# Mutating an antibody against a Petsuvirus TPR-2 domain protein

The antibody Fv covered a largely helical surface of its target, a TPR-2 domain protein from an unclassified Petsuvirus. The heavy chain lay over a pair of glutamates and neighboring nonpolar side chains, while the light chain met a hydrophobic patch beside a lysine and a glutamine. All structures and binding effects described here were computed, and experiments would be needed to confirm them.

Target: MKAQFRITRRKLIEEMKNLRKMRAAAKGNPDMKDRYRELGERIVETQTKIDQLNVALGIPVMTNKGFAKHHGVGKVDRK

Starting antibody: VH: QVQLVQSGAEVKKPGSSVKVSCKAFGGIFSMFYISWVRQAPGQGLEWMGRIFVYYESGNYAQKFQGRVTLIADKSTNTAYMELSSLRSEDTAVYYCAGKLAFIPPSRNMIWGQGTMVTVSS VL: DIQMTQSPSSLSASVGDRVTITCRASQGIGAFVAWYQQKPEKAPKSLIYAALLKSSGVPSRFSGSGSGTDFTLTISSLQPEDFATYYCQQTFILPHTFGGGTKVEIK

Computed backbone of the complex, before any changes:
Amino acid sequence: MKAQFRITRRKLIEEMKNLRKMRAAAKGNPDMKDRYRELGERIVETQTKIDQLNVALGIPVMTNKGFAKHHGVGKVDRK
Amino acid sequence: QVQLVQSGAEVKKPGSSVKVSCKAFGGIFSMFYISWVRQAPGQGLEWMGRIFVYYESGNYAQKFQGRVTLIADKSTNTAYMELSSLRSEDTAVYYCAGKLAFIPPSRNMIWGQGTMVTVSS
Amino acid sequence: DIQMTQSPSSLSASVGDRVTITCRASQGIGAFVAWYQQKPEKAPKSLIYAALLKSSGVPSRFSGSGSGTDFTLTISSLQPEDFATYYCQQTFILPHTFGGGTKVEIK
Repeated sequence: MKAQFRITRRKLIEEMKNLRKMRAAAKGNPDMKDRYRELGERIVETQTKIDQLNVALGIPVMTNKGFAKHHGVGKVDRK
Repeated sequence: QVQLVQSGAEVKKPGSSVKVSCKAFGGIFSMFYISWVRQAPGQGLEWMGRIFVYYESGNYAQKFQGRVTLIADKSTNTAYMELSSLRSEDTAVYYCAGKLAFIPPSRNMIWGQGTMVTVSS
Repeated sequence: DIQMTQSPSSLSASVGDRVTITCRASQGIGAFVAWYQQKPEKAPKSLIYAALLKSSGVPSRFSGSGSGTDFTLTISSLQPEDFATYYCQQTFILPHTFGGGTKVEIK
């Protein structure tokens, strides 16, 4: 059971790296505004899954405040 | 302590639209995923869509694409589900269900009390 | 879309019995299943998320297990208040589809 959770977690961490790279590439491009937002939501969802596996595996999770800073939610995303 | 409170029951004619509200108390509303789930009489749960409040981005089941719109109003901490072109088959209890994007001290999906929508001629 | 096949559709059991409800996904979903309890004319209540993590306030007699495609909800000693319909839901990819439900009736 836990071995399968660790494999799933590693795959999600690799997906997260790719999502962050793609989102960084779309940042500030008006032609990619919708894609930038879509990738942001994908990042949030992927991190939520990683956090759930972290709880199951006894690994510390990021707080809501840490997440907001990490993804620029709040002051950075204010228009 | 998160609580979701929905608007009251509605009776609608075929072809009309309905807009169900879901007001959130507690939590950080901008960090909620709000899902909408319906249940026809005697039937199981059917996932309709989800909105992430921060980006106001909706995702819909294909069955409802084009008929359902999910809305979040950050100023009133209220989410809305609008379903258009109503048919008798849309008669159901409609639930909103909320979950924070992160793992909070409580990782429960919090459900509203449900809103009965009856579509009859 | 991922299909969730839940079995049995209904069951009858006595107080004190061990009850097992299964859910099978049409493709691998990792650990990303949730379980809900719904009593007649009430909103669903969260029991389990991420296959095995208990939601707040859920009695210890409820447990979840599984990964990949096969998942179970177990009630170790059925209580009178456990009369309900139970649903699984995959939370791996959108749309987050539900199983068909299992109605638990006490003899």

Numbering is sequential along each chain. Each design was built on, and compared with, the best so far, called the incumbent.

## Design 1: heavy-chain Y55M, light-chain F32W

Heavy-chain Tyr55 hydrogen-bonded to target Arg23 and lay against Arg37, Gly40 and Glu41. Light-chain Phe32 touched target Leu12, Lys49 and Leu53. Replacing them with methionine and tryptophan ranked worse.

The tryptophan added contact with target Thr8 and a hydrogen bond to Gln52, but the methionine reached only Gly40. Losing the broad tyrosine ring may have outweighed those gains.

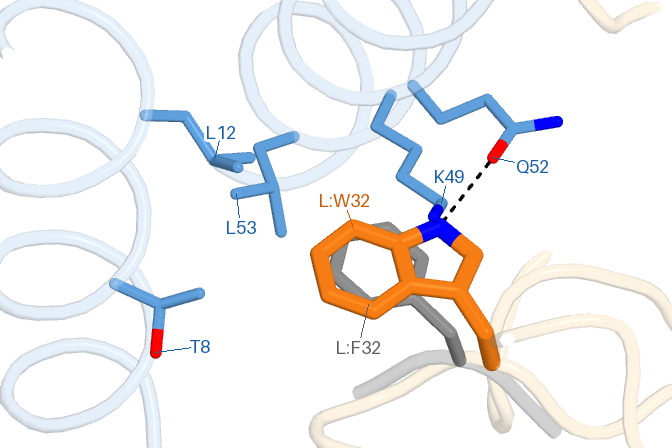
Light-chain F32W near target Leu12, Lys49 and Gln52, with the old side chain gray, the new one orange and target residues blue. Each close-up shows one of several predicted models, with close polar atoms joined by dashes; the text follows the consensus of the predictions, so the two can differ.

## Design 2: heavy-chain N59G, light-chain F92L

Heavy-chain Asn59 grazed target Glu41, and light-chain Phe92 hydrogen-bonded through its backbone to target Lys49. Computed binding was essentially unchanged.

The glycine made no lasting contact, and the leucine kept the backbone bond, suggesting that the ring at position 92 contributed little.

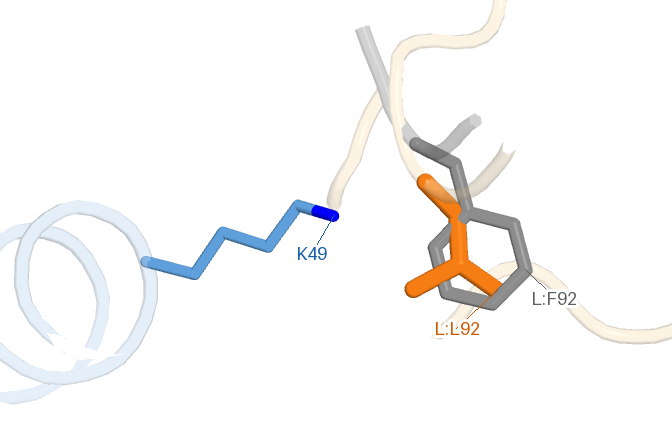
Light-chain F92L beside target Lys49.

## Design 3: light-chain F32R and L53F

Arginine replaced light-chain Phe32, which rested on target Leu12, Lys49 and Leu53, and phenylalanine replaced light-chain Leu53, which touched target Val55 and Ala56. The calculation strongly disfavored the pair.

No reliable binding geometry emerged, so the new contacts were unknown. A positive charge among leucines and beside a lysine was plausibly costly, though extra bulk at light-chain position 53 could also have mattered.

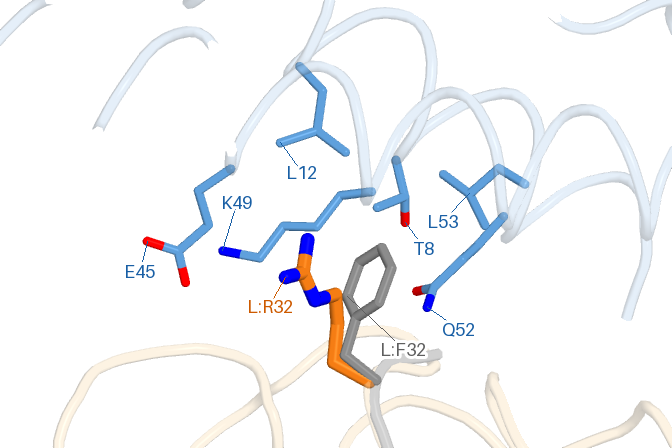
Light-chain F32R, superimposed on the earlier design's pose, near target Leu12, Lys49 and Leu53.

## Design 4: heavy-chain Y55F and F102L

Y55F removed the hydroxyl that bonded to target Arg23, while F102L changed a CDR-H3 residue lying against target Gln47, Asn64 and Phe67. The design ranked about level with the incumbent.

The new phenylalanine still covered target Arg37, Gly40 and Glu41 and also reached Val73. The leucine kept its predecessor's partners and added target Val44, although heavy-chain Ala101 lost its backbone bond to target Thr48. Preserved packing probably made the changes tolerable.

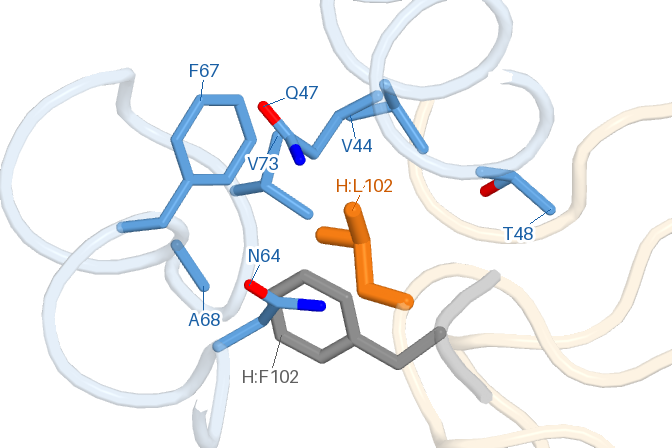
Heavy-chain F102L among target Val44, Gln47, Asn64 and Phe67.

## Design 5: light-chain F32I and L52I

Isoleucine replaced both light-chain Phe32, which spanned target Leu12, Lys49 and Leu53, and light-chain Leu52, which touched target Phe5. Computed binding went down.

Light-chain Ile52 kept target Phe5 and added Ala56, whereas light-chain Ile32 retained only target Leu53. Position 32 was the likelier cause: isoleucine is hydrophobic but lacks a ring's reach.

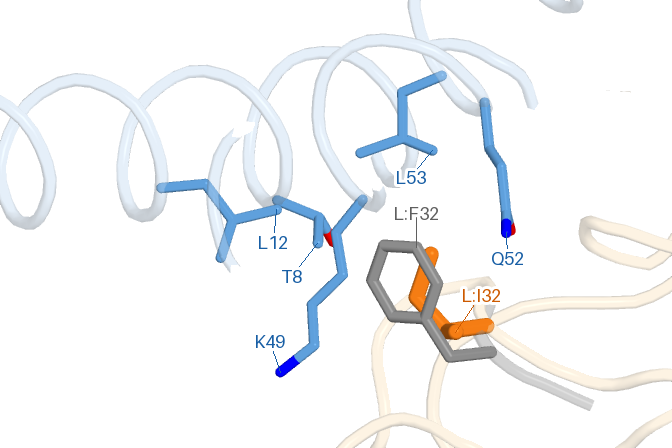
Light-chain F32I near target Leu12, Lys49 and Leu53.

## Design 6: heavy-chain A101S, light-chain A31Y

Heavy-chain Ala101 made a backbone hydrogen bond to target Thr48, and light-chain Ala31 sat against target Phe5. Enlarging both was expected to reduce affinity.

The serine only brushed target Val44 and Thr48, the tyrosine touched Gln4 and Phe5, and heavy-chain Phe102 lost target Asn64. The larger side chains may have disturbed the fit. The missing Thr48 bond was a weak explanation, since design 4 had tolerated its loss.

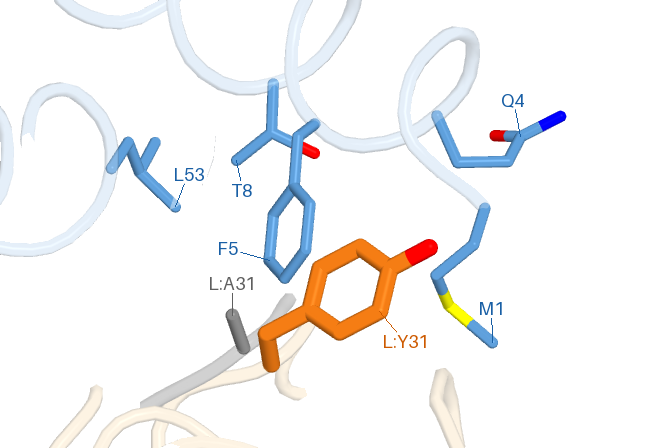
Light-chain A31Y near target Gln4, Phe5 and Thr8.

## Design 7: heavy-chain E56D, light-chain F92D

Aspartate replaced heavy-chain Glu56, which had no stable target contact, and light-chain Phe92, whose backbone bonded to target Lys49. The calculation favored this design, and it became the incumbent.

Light-chain Asp92 kept the backbone bond and added a salt bridge to the same lysine, while heavy-chain Asp56 remained unengaged. The charge pair was the likeliest benefit, although the heavy chain also gained packing against target Val76 and lost a hydrogen bond to Glu45.

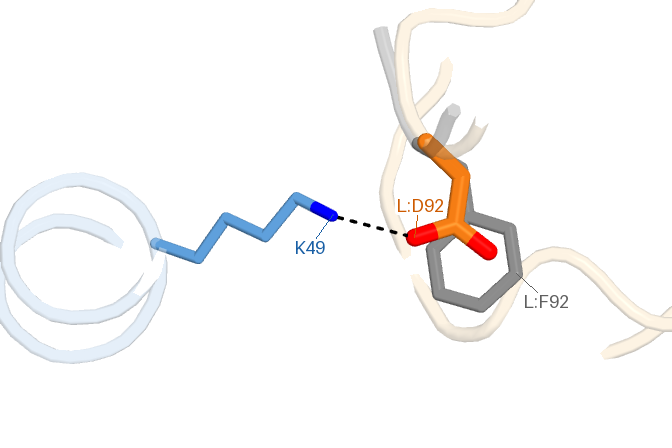
Light-chain F92D beside target Lys49.

## Design 8: heavy-chain S30G and Y55F

Heavy-chain Ser30 had no regular partner, while heavy-chain Tyr55 still bonded to target Arg23. With glycine and phenylalanine in their places, computed binding held steady.

The glycine stayed out of contact, and the phenylalanine maintained the packing against target Arg37, Gly40 and Glu41. Again, the ring appeared more important than its hydroxyl.

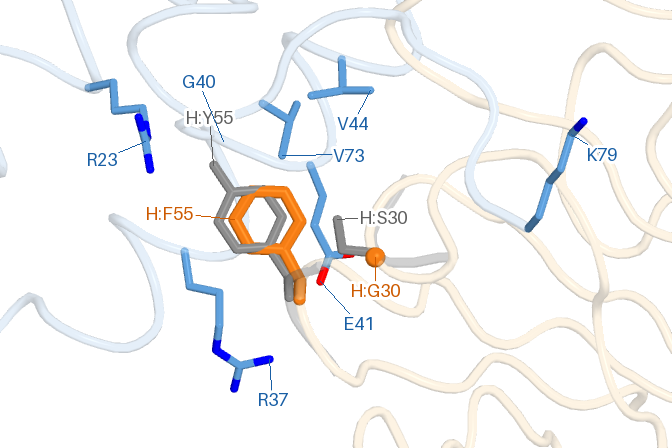
Heavy-chain Y55F and S30G with target Arg23, Arg37, Gly40 and Glu41.

## Design 9: light-chain A31M and F32V

In CDR-L1, Ala31 touched target Phe5, and its neighbor Phe32 covered target Thr8, Leu12, Lys49 and Leu53. Lengthening the first and shrinking the second ranked far worse.

The positions roughly traded partners: methionine met target Lys49, Gln52 and Leu53, and valine met Phe5. Farther away, heavy-chain Arg50 lost its salt bridge to target Glu41, suggesting that the whole antibody had shifted.

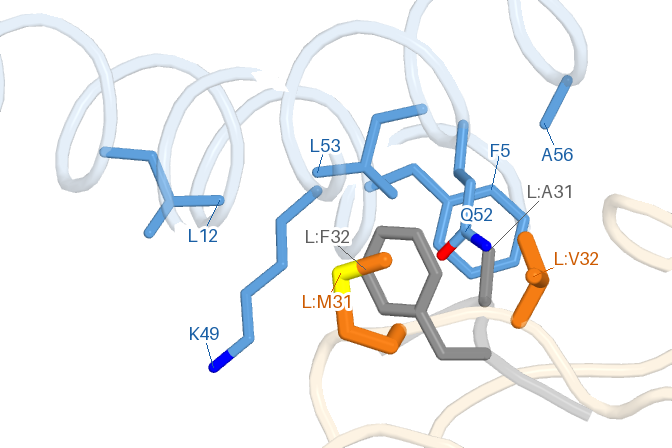
Light-chain A31M and F32V near target Phe5, Lys49 and Leu53, with the old antibody superimposed on the new pose.

## Design 10: heavy-chain A101L, light-chain L53T

Leucine replaced heavy-chain Ala101, the backbone partner of target Thr48, and threonine replaced light-chain Leu53, which lay on target Val55 and Ala56. The ranking hardly moved.

The leucine lost the hydrogen bond but touched target Val44, while the threonine only skimmed Val55 and Ala56. New packing by heavy-chain Pro105 against target Asp51, Gln52 and Val55 may have compensated.

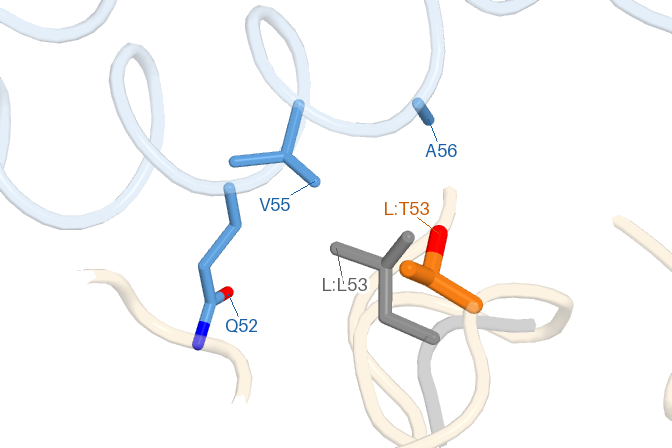
Light-chain L53T near target Gln52, Val55 and Ala56.

## Design 11: heavy-chain I28E and S57K

Charged residues replaced heavy-chain Ile28, which touched target Val76 and Asp77, and heavy-chain Ser57, which hydrogen-bonded to target Glu41. Predicted affinity stayed about the same.

The glutamate found no steady partner, and the lysine merely grazed target Glu41 without forming a salt bridge. Neither original interaction seemed essential.

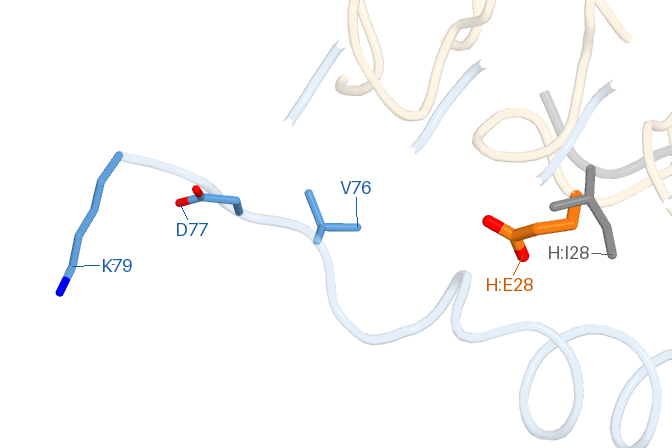
Heavy-chain I28E near target Val76, Asp77 and Lys79.

## Design 12: heavy-chain S57T and P104R

Heavy-chain Ser57, bonded to target Glu41, became threonine, and heavy-chain Pro104, touching target Val61, became arginine. The pair was expected to enhance affinity and was carried forward.

The threonine kept the bond and added contact with target Arg37. The arginine stretched along target Gln47, Asp51, Val61, Met62 and Phe67, forming a salt bridge with Asp51 and a backbone hydrogen bond to Asn64. Its long chain and charged tip plausibly suited this mixed surface, though the two mutations were not tested separately.

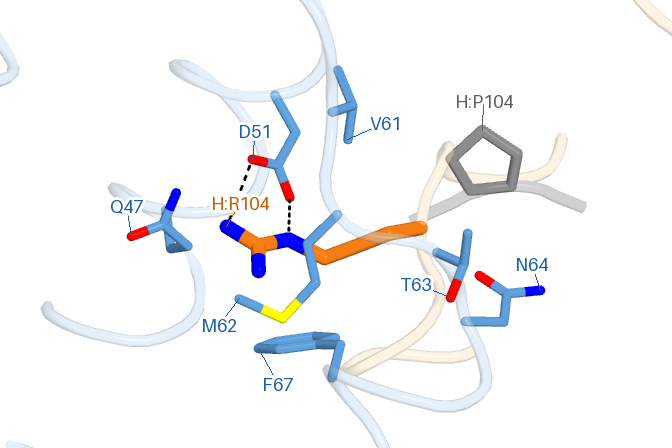
Heavy-chain P104R near target Asp51, Val61, Asn64 and Phe67, with the old antibody superimposed on the new pose.

## Design 13: heavy-chain Y55N, light-chain H96N

Asparagine replaced heavy-chain Tyr55, which engaged target Arg23, Arg37, Gly40 and Glu41, and light-chain His96, which lightly touched target Glu45. Computed binding fell sharply.

Heavy-chain Asn55 reached only target Arg37, and light-chain Asn96 had no stable contact. Heavy-chain Phe52 also lost target Val44, and heavy-chain Thr57 lost its bond to target Glu41. As with methionine, removing the ring at position 55 probably hurt, though H96N may have contributed.

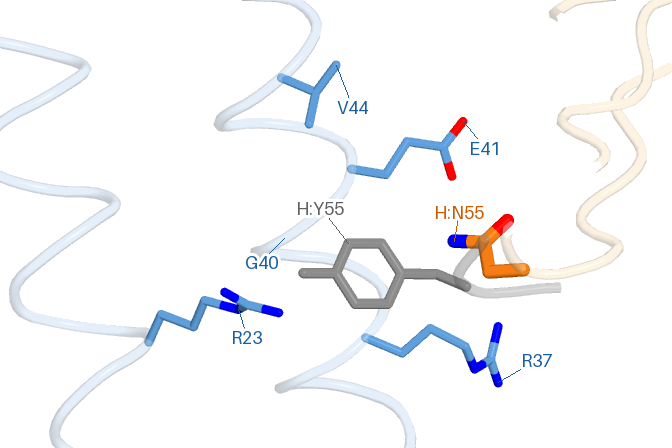
Heavy-chain Y55N near target Arg23, Arg37, Gly40 and Glu41.

## Design 14: light-chain I29V and L53V

Light-chain Ile29 made no consistent target contact, and light-chain Leu53 touched target Gln52, Val55 and Ala56. Shortening both to valine ranked better and produced a new incumbent.

Light-chain Val29 remained out of contact, while light-chain Val53 kept target Val55 and Ala56. In the heavy chain, Thr57 and Ser106 gained packing, but Tyr33, Arg50 and Phe52 lost interactions with target Glu41. These contacts did not clearly explain the improvement.

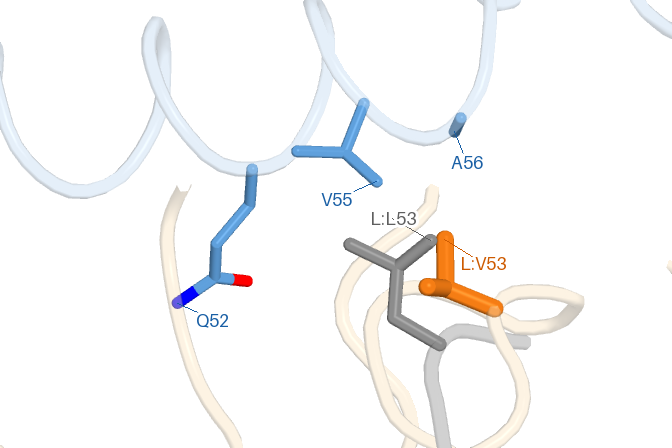
Light-chain L53V near target Gln52, Val55 and Ala56.

## Design 15: heavy-chain K99Q, light-chain Y49H

Heavy-chain Lys99 brushed target Thr48 and Gln52, and light-chain Tyr49, a framework residue, pressed against that same glutamine. Their replacement was strongly disfavored by the calculation.

Both new residues only grazed target Gln52. Heavy-chain Arg104 lost its backbone-to-backbone bond with target Asn64, and heavy-chain Ser106 lost target Asp51 and Gln52. One or both original residues may have helped hold CDR-H3 in place.

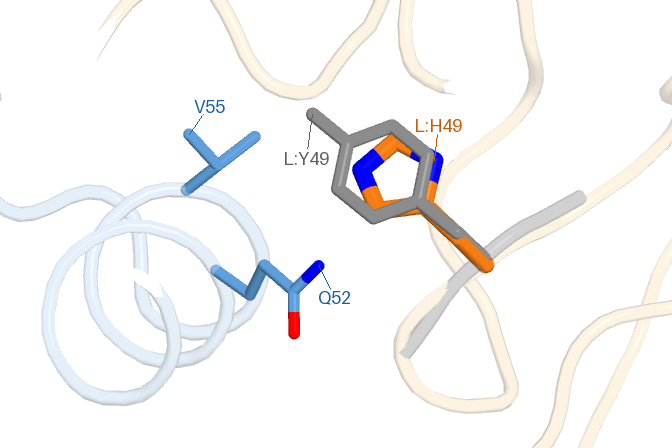
Light-chain Y49H near target Gln52 and Val55.

## Design 16: heavy-chain Y33F and P105V

Heavy-chain Tyr33 now made only glancing contact with target Glu41, Val44, Glu45 and Thr48, as did heavy-chain Pro105 with target Val55. The calculation was indifferent to their replacement.

The phenylalanine settled against target Val44 and Glu45, while the valine had no steady partner. Heavy-chain Arg50 regained its salt bridge to target Glu41, but heavy-chain Arg104 lost its bridge to target Asp51, so gains and losses may have canceled.

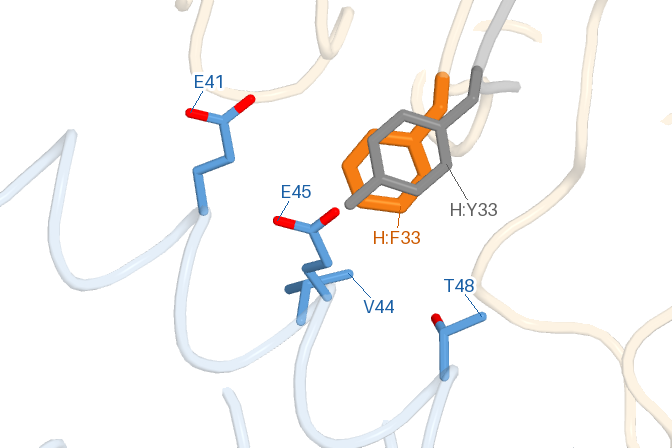
Heavy-chain Y33F near target Glu41, Val44, Glu45 and Thr48.

## Design 17: heavy-chain M31N, light-chain L52I

Heavy-chain Met31 scarcely reached target Asn64, and light-chain Leu52 touched target Phe5 and Ala56. Substituting asparagine and isoleucine left computed binding much the same.

The asparagine skimmed target Gly74 and Lys75, and the isoleucine kept both partners, although heavy-chain Arg104 lost its backbone-to-backbone bond with target Asn64. The apparent tolerance of L52I strengthened the case against F32I in design 5.

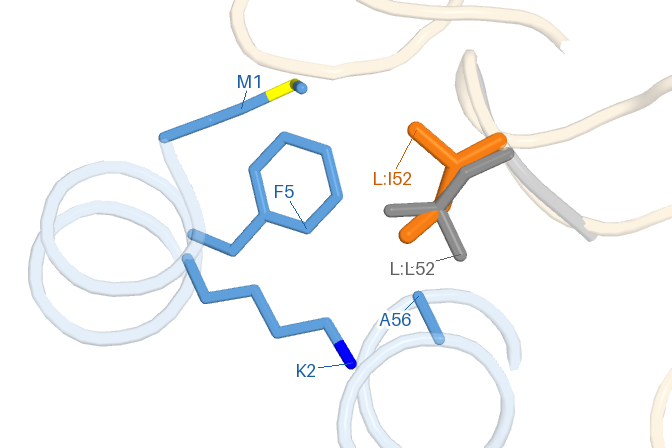
Light-chain L52I near target Phe5 and Ala56.

## The final incumbent

Design 14 was the best overall. It ranked far better than the start and had a confidently predicted interface, carrying heavy-chain E56D, S57T and P104R with light-chain I29V, L53V and F92D.

Final antibody: VH: QVQLVQSGAEVKKPGSSVKVSCKAFGGIFSMFYISWVRQAPGQGLEWMGRIFVYYDTGNYAQKFQGRVTLIADKSTNTAYMELSSLRSEDTAVYYCAGKLAFIRPSRNMIWGQGTMVTVSS VL: DIQMTQSPSSLSASVGDRVTITCRASQGVGAFVAWYQQKPEKAPKSLIYAALVKSSGVPSRFSGSGSGTDFTLTISSLQPEDFATYYCQQTDILPHTFGGGTKVEIK

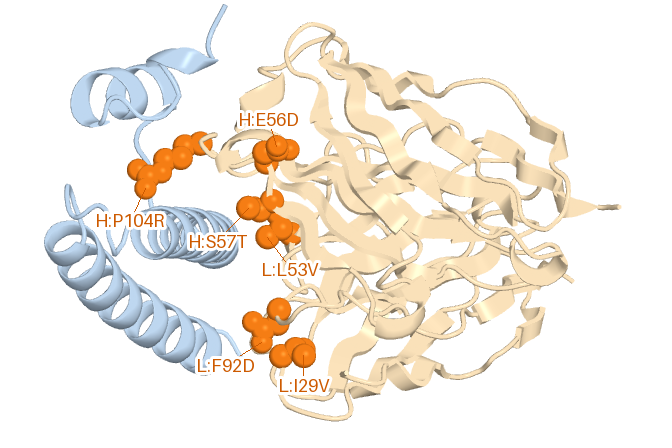
The final complex, with the target pale blue, the antibody pale orange and side chains that differ from the start as orange spheres.

## What the predictions favored against this target

The predictions favored keeping two aromatic rings: light-chain Phe32 against target Leu12, Lys49 and Leu53, and tyrosine or phenylalanine at heavy-chain position 55 over target Arg37, Gly40 and Glu41. They also favored complementary charges, with light-chain Asp92 meeting target Lys49 and heavy-chain Arg104 meeting target Asp51, alongside the retained bridge from heavy-chain Arg50 to target Glu45. Modest nonpolar side chains at light-chain positions 31, 52 and 53 suited target Phe5, Val55 and Ala56.

The calculation argued against replacing light-chain Phe32, removing the ring at heavy-chain position 55, enlarging light-chain Ala31, or changing light-chain Tyr49 together with heavy-chain Lys99. Because every design paired two mutations, each single-position preference remained an inference.